# Side-chain replacements in a nanobody designed against an HMA domain-containing protein

The target was an HMA domain-containing protein from the Parcubacteria group.

Target sequence: MAIIKKKYNVEGMHCGACATGIQMYLSNTDGVKNVSVDYNSKKAEVEYDDAKISDEGIAKAVSELGYTIKPE

Starting nanobody, numbered sequentially along the chain: QVQLQESGGGLVQAGGSLRLSCAASGFTSSIYFDGWYRQAPGKEREFVAWIVLRDITVYADSVKGRFTISRDNAKNTVYLQMNSLKPEDTAVYYCARIEFRDGGAEEYWGQGTQVTVSS

Backbone model:
């Protein structure tokens, strides 16, 4: 299957703990291979297996914490 | 008011084991992560372990295979089982909670418990 690396804008982060939480949760979501979330830029880069998870699945996981993520 | 209270620290010989406990009280959110950080003298605080939603666990590379985080939801208590302890594990260990509410997150910290590992 294809490994996709994609950039996202992250909305709703008010502190560094938000970014840490999103990164930790996504990194441990099935199908996600690597995540970096930068609080200062409000950006995330996600590497994932498109056979296991989609943009919608990533957004759903992030929404479980109360944040919104959208493709750049 | 909200409180995290650590216990179980102490002095132990290298190769030994300790179990830390963190009792949480006064929290109202159903969405939170619990974890442990540590700080050795003269060093920055470093991540040790998290337990996140659905009891998914995350560990720093330096402790994988030796430390185990777990949670008893009925007691609102998080544990850190530390095995095969090394002098390098000597630090003040802090319990932490990230509570998620209304689009934000708040960090809460315990006061710390000292772990000293002698050779």
């Amino acid at each position: 299957m294809a490994i996709i690396k994609k950039k996202y804008n992250v909305e709703g982060m008010h502190c560094g703990a938000c970014a840490t939480g999103i990164q930790m949760y996504l990194s441990n979501t099935d199908g996600v291979k690597n995540v970096s979330v930068d609080y200062n830029s409000k950006k995330a880069e996600v590497e994932y297996d498109d056979a296991k998870i989609s943009d919608e699945g990533i957004a759903k996981a992030v929404s479980e914490l109360g944040y919104t993520i959208k493709p750049e | 008011q909200v409180q995290l209270q650590e216990s179980g620290g102490g002095l132990v010989q290298a190769g030994g084991s300790l179990r830390l406990s963190c009792a949480a009280s006064g929290f109202t959110s159903s969405i939170y992560f619990d974890g442990w950080y540590r700080q050795a003298p003269g060093k920055e605080r470093e991540f040790v372990a998290w337990i996140v939603l659905r009891d998914i666990t995350v560990y720093a590379d330096s402790v994988k295979g030796r430390f185990t985080i777990s949670r008893d939801n009925a007691k609102n208590t998080v544990y850190l089982q530390m095995n095969s302890l090394k002098p390098e594990d000597t630090a003040v260990y802090y319990c932490a909670r990230i509570e998620f509410r209304d689009g934000g997150a708040e960090e809460y910290w315990g006061q710390g418990t000292q772990v000293t590992v002698s050779s």

All structures and binding outcomes described here were predicted by computation, and none was measured.

(1) Phe33Trp replaced a CDR1 residue of the binder that rested on target Gly21, Tyr25 and Leu65. The calculation disfavored this variant, and the starting design remained the current lead. No reliable binding pose emerged, so new contacts could not be assigned. The larger indole may have fitted poorly between the helical residues that flanked the phenyl ring.

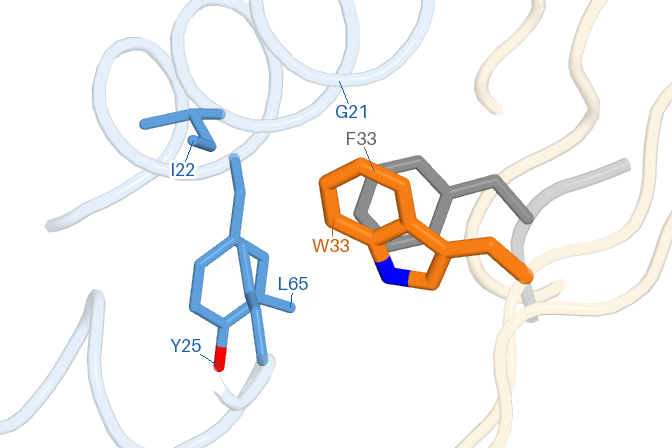
Phe33Trp, with the old side chain in gray, the new one in orange, and target Gly21, Ile22, Tyr25 and Leu65 in blue. Each close-up shows one of several predicted models, with close polar atoms joined by dashes; the description keeps to bonds found in a majority of the models.

(2) Ile98Leu altered a CDR3 residue that had no consistent contact with the target. This variant was favored by the calculation and became the current lead. Leu98 grazed target Ala17, Gly21 and Met24. Moving the branch point away from the backbone probably let the side chain settle closer to this helix, although such light contacts may not be the whole explanation.

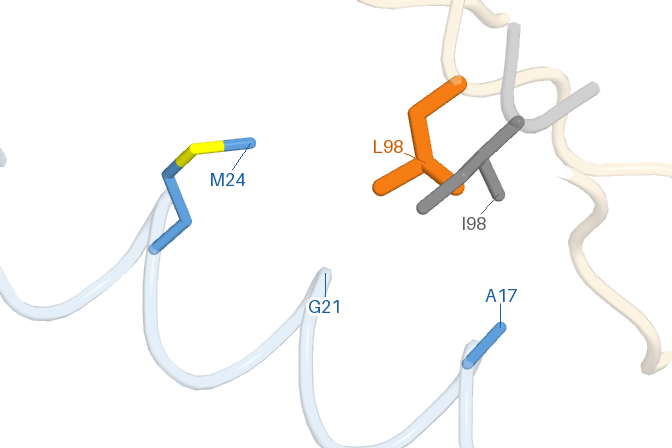
Ile98Leu beside target Ala17, Gly21 and Met24.

(3) Ile31Asn exchanged a CDR1 side chain that lay against target Leu65. The replacement was disfavored by the calculation and was not kept. Asn31 only brushed target Glu64 and Leu65, while binder Val52 gained a contact with target Met24. That gain apparently did not offset the loss of hydrophobic packing on Leu65.

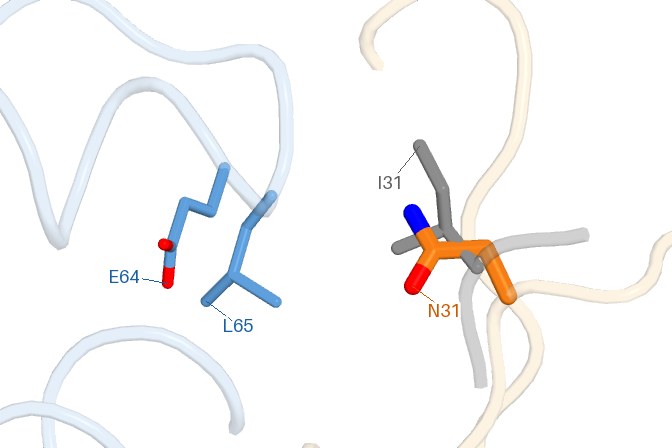
Ile31Asn with target Glu64 and Leu65.

(4) Phe33Tyr added a hydroxyl to a ring that, in the current lead, contacted target Gly21, Met24, Tyr25 and Leu65. The calculation strongly disfavored it, leaving the lead unchanged. The complex could not be modelled with confidence. As with tryptophan, the site may have lacked room, and burying a hydroxyl without a partner is generally costly.

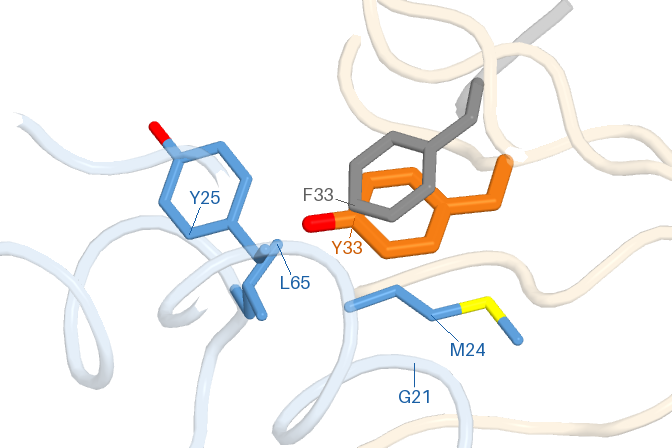
Phe33Tyr among target Gly21, Met24, Tyr25 and Leu65.

(5) Ala105Met lengthened a CDR3 side chain that sat against target Ala17 and Cys18. Strongly disfavored by the calculation, this variant was dropped. It yielded no dependable pose. The loop probably approached the target helix so closely here that a methyl group fitted where methionine could not.

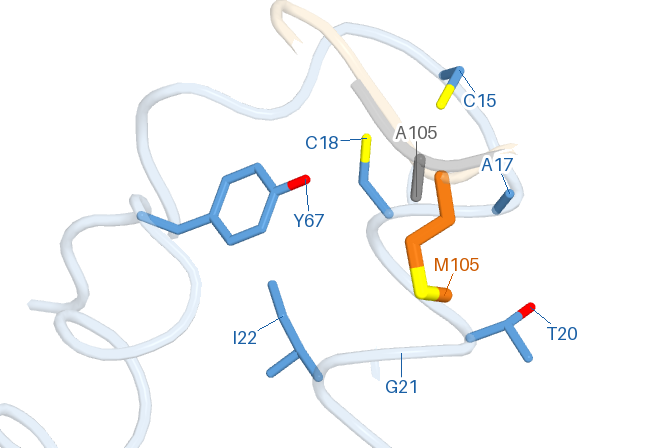
Ala105Met laid onto the earlier design's pose, near target Cys15, Ala17, Cys18 and Tyr67.

(6) Arg54Phe replaced a CDR2 arginine that formed a salt bridge with target Glu64 and lay near the like-charged Lys60. The calculation strongly disfavored the change, and arginine was retained. The binding geometry became uncertain. Losing the salt bridge presumably cost more than was gained by relieving any repulsion from Lys60.

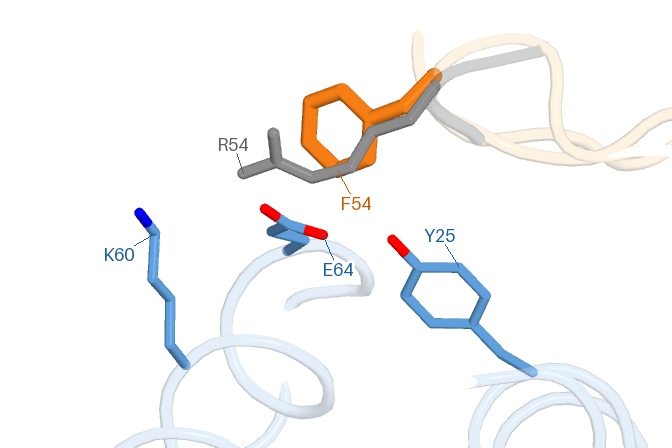
Arg54Phe laid onto the earlier design's pose, with target Tyr25, Lys60 and Glu64.

(7) Ala105Gln put a polar side chain in place of the methyl group touching target Ala17 and Cys18. It was strongly disfavored by the calculation and set aside. No trustworthy arrangement of the two chains was found. Because nonpolar methionine had fared similarly, size seemed a likelier cause than polarity.

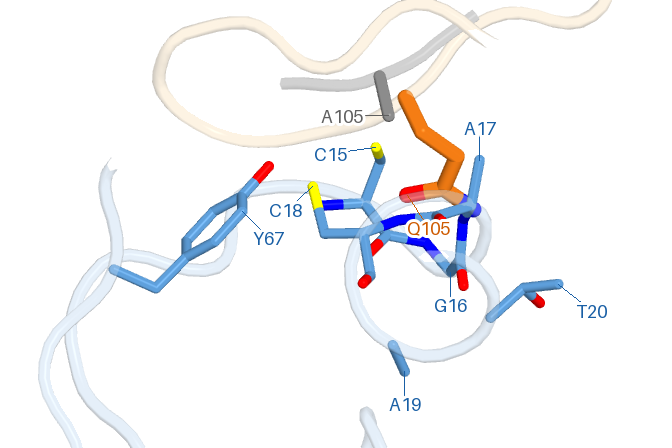
Ala105Gln superposed on the earlier design's pose, near target Cys15, Ala17, Cys18 and Thr20.

(8) Phe100Met removed a CDR3 ring that nestled against target Gly21, Leu65 and Tyr67. The calculation strongly disfavored this variant, so the current lead stood. Its contacts could not be reliably predicted. Methionine is hydrophobic, but its flexible chain probably could not reproduce the broad, rigid face of the ring.

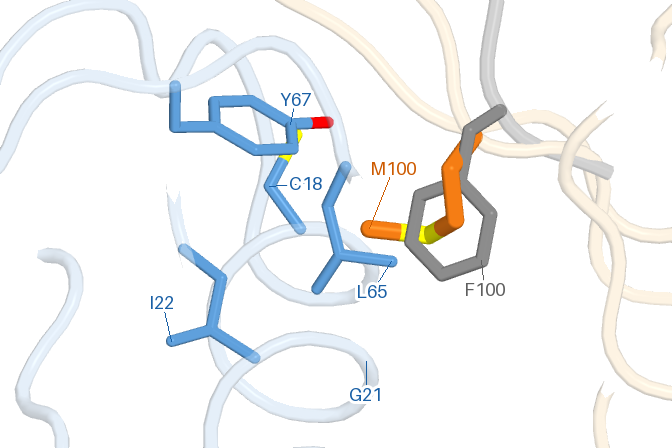
Phe100Met with target Cys18, Gly21, Ile22, Leu65 and Tyr67.

(9) Val58Leu enlarged a CDR2 residue in contact with target Asn28. The replacement was strongly disfavored by the calculation and was not carried forward. Without a credible pose, the cause remained unclear. Leucine may have crowded Asn28, or the binder's local backbone may have suited a β-branched residue better.

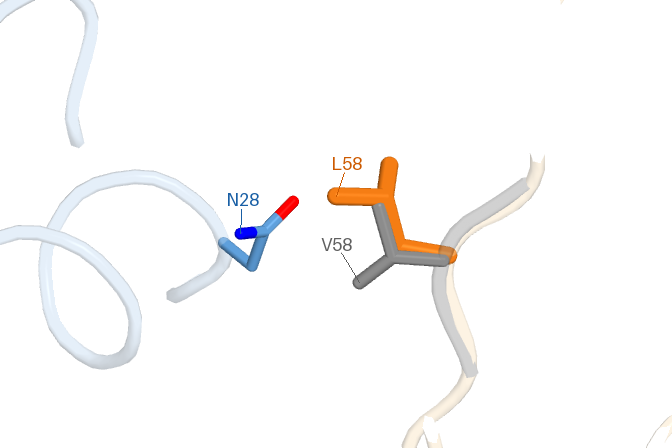
Val58Leu laid onto the earlier design's pose, beside target Asn28.

(10) Phe33Val shortened the side chain that bridged target Gly21, Met24, Tyr25 and Leu65. The calculation strongly disfavored it, and phenylalanine stayed. No well-defined complex resulted. Valine was probably too small to span these residues, which, together with the tryptophan and tyrosine results, suggested a site closely matched to a plain phenyl ring.

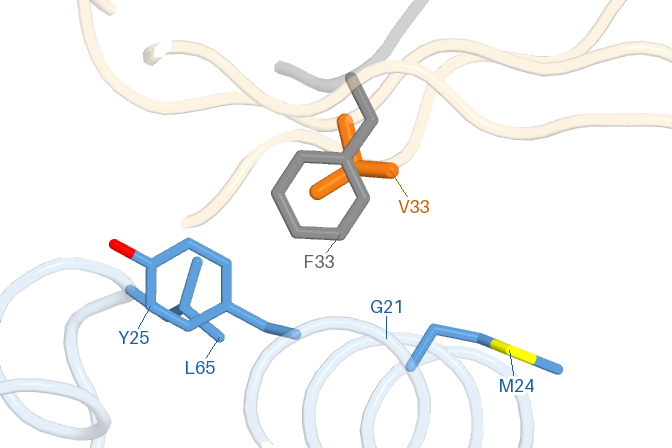
Phe33Val with target Gly21, Met24, Tyr25 and Leu65.

(11) Leu53Lys introduced a charge at a CDR2 position that leaned on target Tyr25, Glu64 and Leu65. This variant was strongly disfavored by the calculation and discarded. The binder could not be placed with confidence. Although lysine might in principle pair with Glu64, nonpolar packing against Tyr25 and Leu65 appeared to matter more.

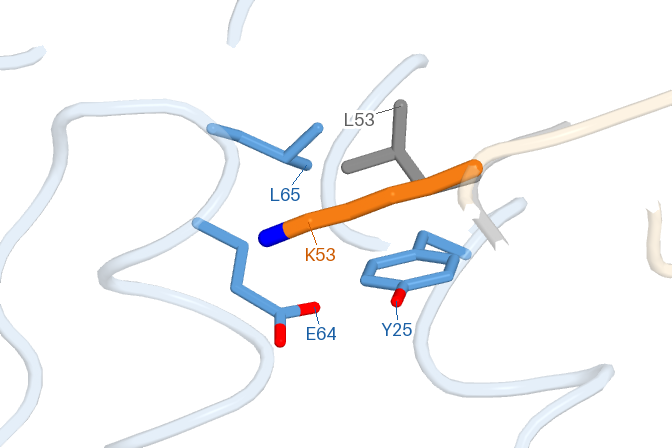
Leu53Lys superposed on the earlier design's pose, with target Tyr25, Glu64 and Leu65.

(12) Phe100Val substituted a short, branched side chain for the ring contacting target Gly21, Leu65 and Tyr67. The calculation strongly disfavored the replacement, and the current lead was kept. The predicted pose was unreliable. Taken with the methionine result, this implied that hydrophobicity alone was insufficient and that the ring's size and shape counted.

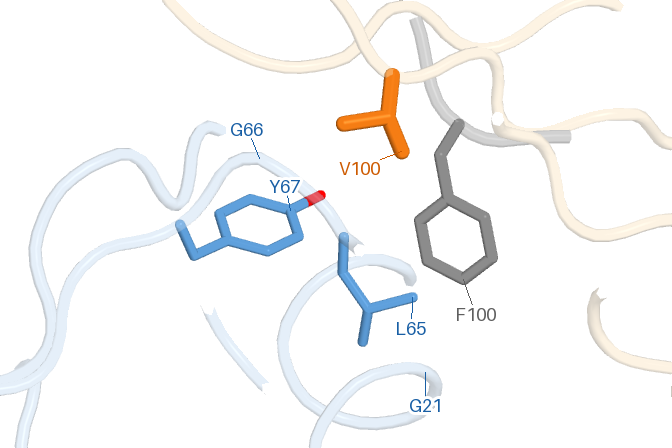
Phe100Val near target Gly21, Leu65, Gly66 and Tyr67.

(13) Ala105Ile placed a branched hydrocarbon where alanine met target Ala17 and Cys18. It was strongly disfavored by the calculation, so alanine remained. No convincing pose was obtained. Flexible, polar and branched replacements had now behaved alike, pointing to a lack of space at this position.

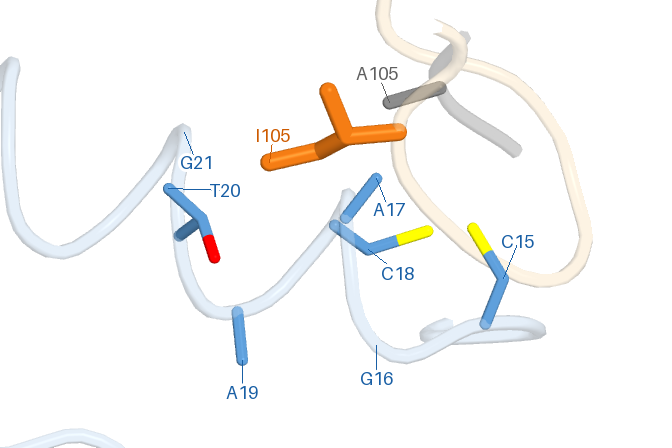
Ala105Ile laid onto the earlier design's pose, with target Cys15 through Gly21.

(14) Leu98Val shortened the CDR3 residue that lightly touched target Ala17, Gly21 and Met24. The calculation strongly disfavored this variant, and leucine was retained. The interface was too uncertain to describe. Valine, β-branched like the original isoleucine, probably could not extend toward the helix as leucine did.

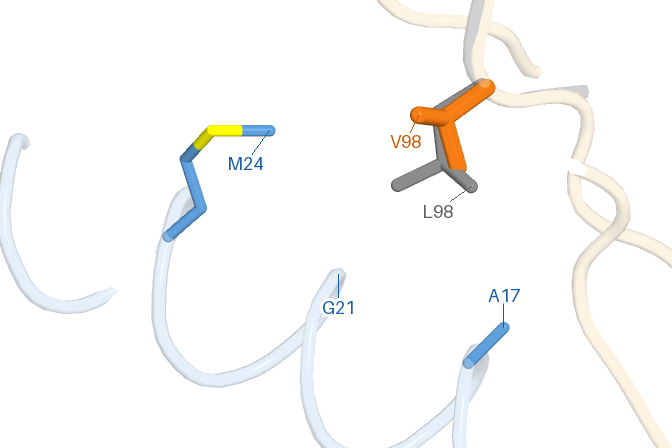
Leu98Val superposed on the earlier design's pose, with target Ala17, Gly21 and Met24.

(15) Val52Leu extended a CDR2 side chain whose only target contact was Tyr25. Strongly favored by the calculation, the variant became the current lead, carrying Leu98 with it. Leu52 kept the Tyr25 contact and also reached target Met24 and Asn28. The extra carbon likely filled a gap along the helix face that valine had left open.

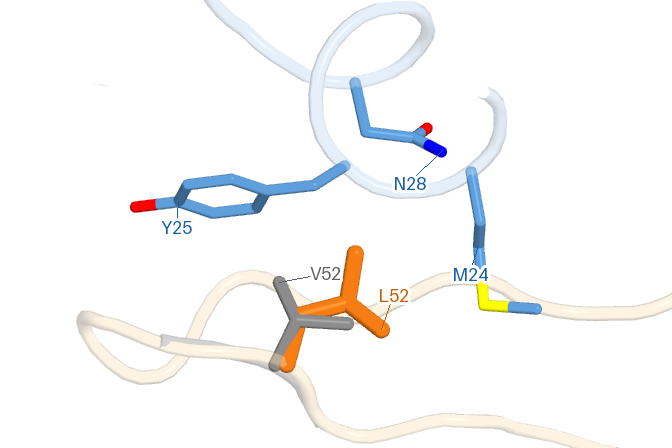
Val52Leu with target Met24, Tyr25 and Asn28.

(16) Glu107Phe replaced a CDR3 glutamate that made no persistent target contact in the current lead. The calculation favored this replacement, and it joined Leu52 and Leu98 in a new lead. Phe107 lay against target Ala17 and Thr20. An aromatic ring presumably covered these small, uncharged side chains better than a carboxylate, which prefers to stay hydrated.

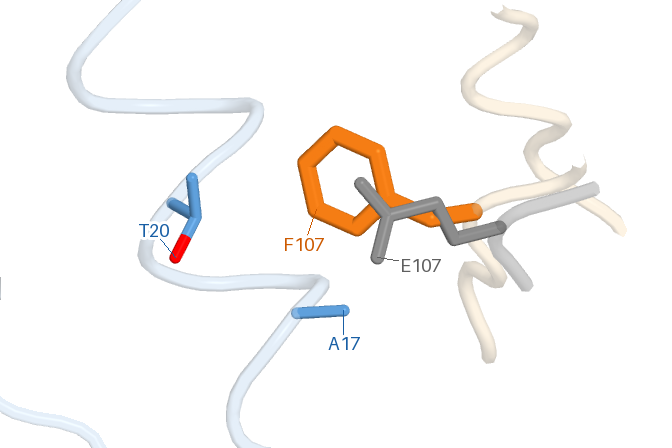
Glu107Phe beside target Ala17 and Thr20.

(17) Leu98Val was tested again, now alongside Leu52 and Phe107, where Leu98 still made glancing contact with target Ala17, Gly21 and Met24. It was strongly disfavored by the calculation and was not adopted. Val98 had no stable contact with the target, and the binder shifted its position. Leucine may therefore have helped to seat the binder despite touching the target so lightly.

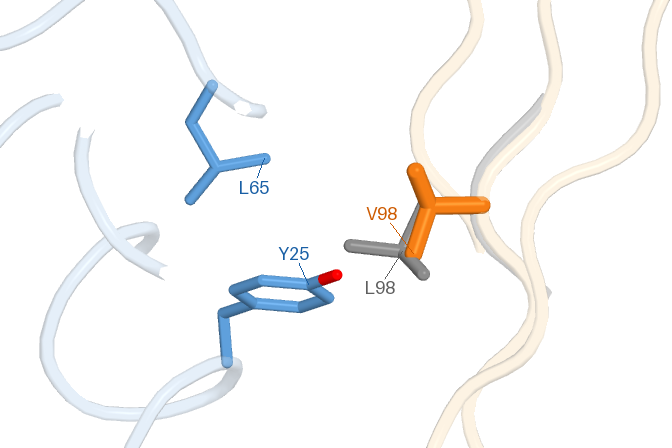
Leu98Val with the old binder laid onto the new pose, showing target Tyr25 and Leu65.

(18) Asp102Arg reversed the charge of a CDR3 residue that formed a backbone hydrogen bond with target His14. The calculation was essentially indifferent, and the current lead kept aspartate. Arg102 made the same hydrogen bond. Because the interaction involved the main chain, the identity of the side chain probably mattered little.

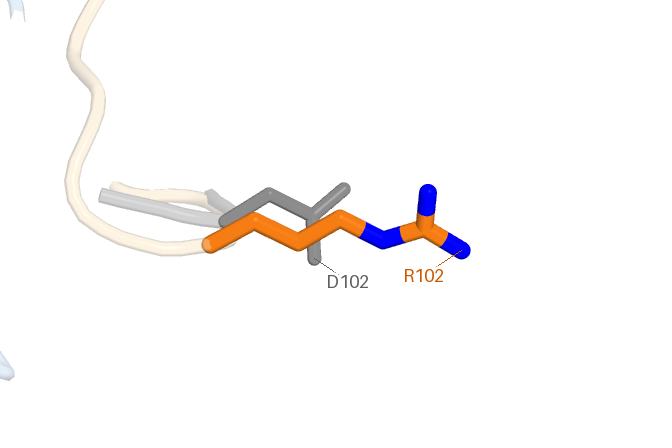
Asp102Arg, with no target residue close enough to be drawn.

The best design overall was variant 16, which combined Val52Leu, Ile98Leu and Glu107Phe. The calculation strongly favored it over the starting design, and its interface was predicted with confidence.

Final sequence: QVQLQESGGGLVQAGGSLRLSCAASGFTSSIYFDGWYRQAPGKEREFVAWILLRDITVYADSVKGRFTISRDNAKNTVYLQMNSLKPEDTAVYYCARLEFRDGGAEFYWGQGTQVTVSS

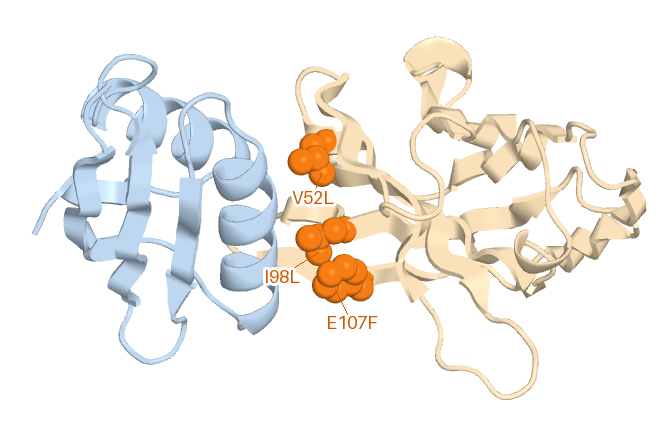
The whole final complex, with the target in pale blue, the binder in pale orange and the side chains that differ from the start as orange spheres.

The predictions favored a binder that covered the target's helical surface, from Ala17 to Asn28 and around Leu65, with closely fitted nonpolar side chains. Binder Phe33 and Phe100 both lay over target Gly21 and Leu65, where glycine's lack of a side chain plausibly left room for flat rings. Leucine was preferred at binder positions 52, 53 and 98, isoleucine at 31, valine at 58 and phenylalanine at 107, while position 105 appeared to need the small size of alanine. Binder Trp50 contacted target Met24 but was not varied.

Polar contacts complemented this packing. Binder Arg54 paired with target Glu64 and hydrogen-bonded to Tyr25. Backbone hydrogen bonds linked binder Asp102 and Gly103 to target His14, and binder Gly104 to target Tyr67, with position 102 tolerating either charge.

In the binder, the predictions argued against altering the rings at 33 and 100, enlarging residue 58 or 105, shortening Leu98, putting polar or charged groups at 31 or 53, and giving up the Arg54 salt bridge. Hydrophobic replacements were favored only where the old side chain had made little or no contact and the new one reached further across the target helix.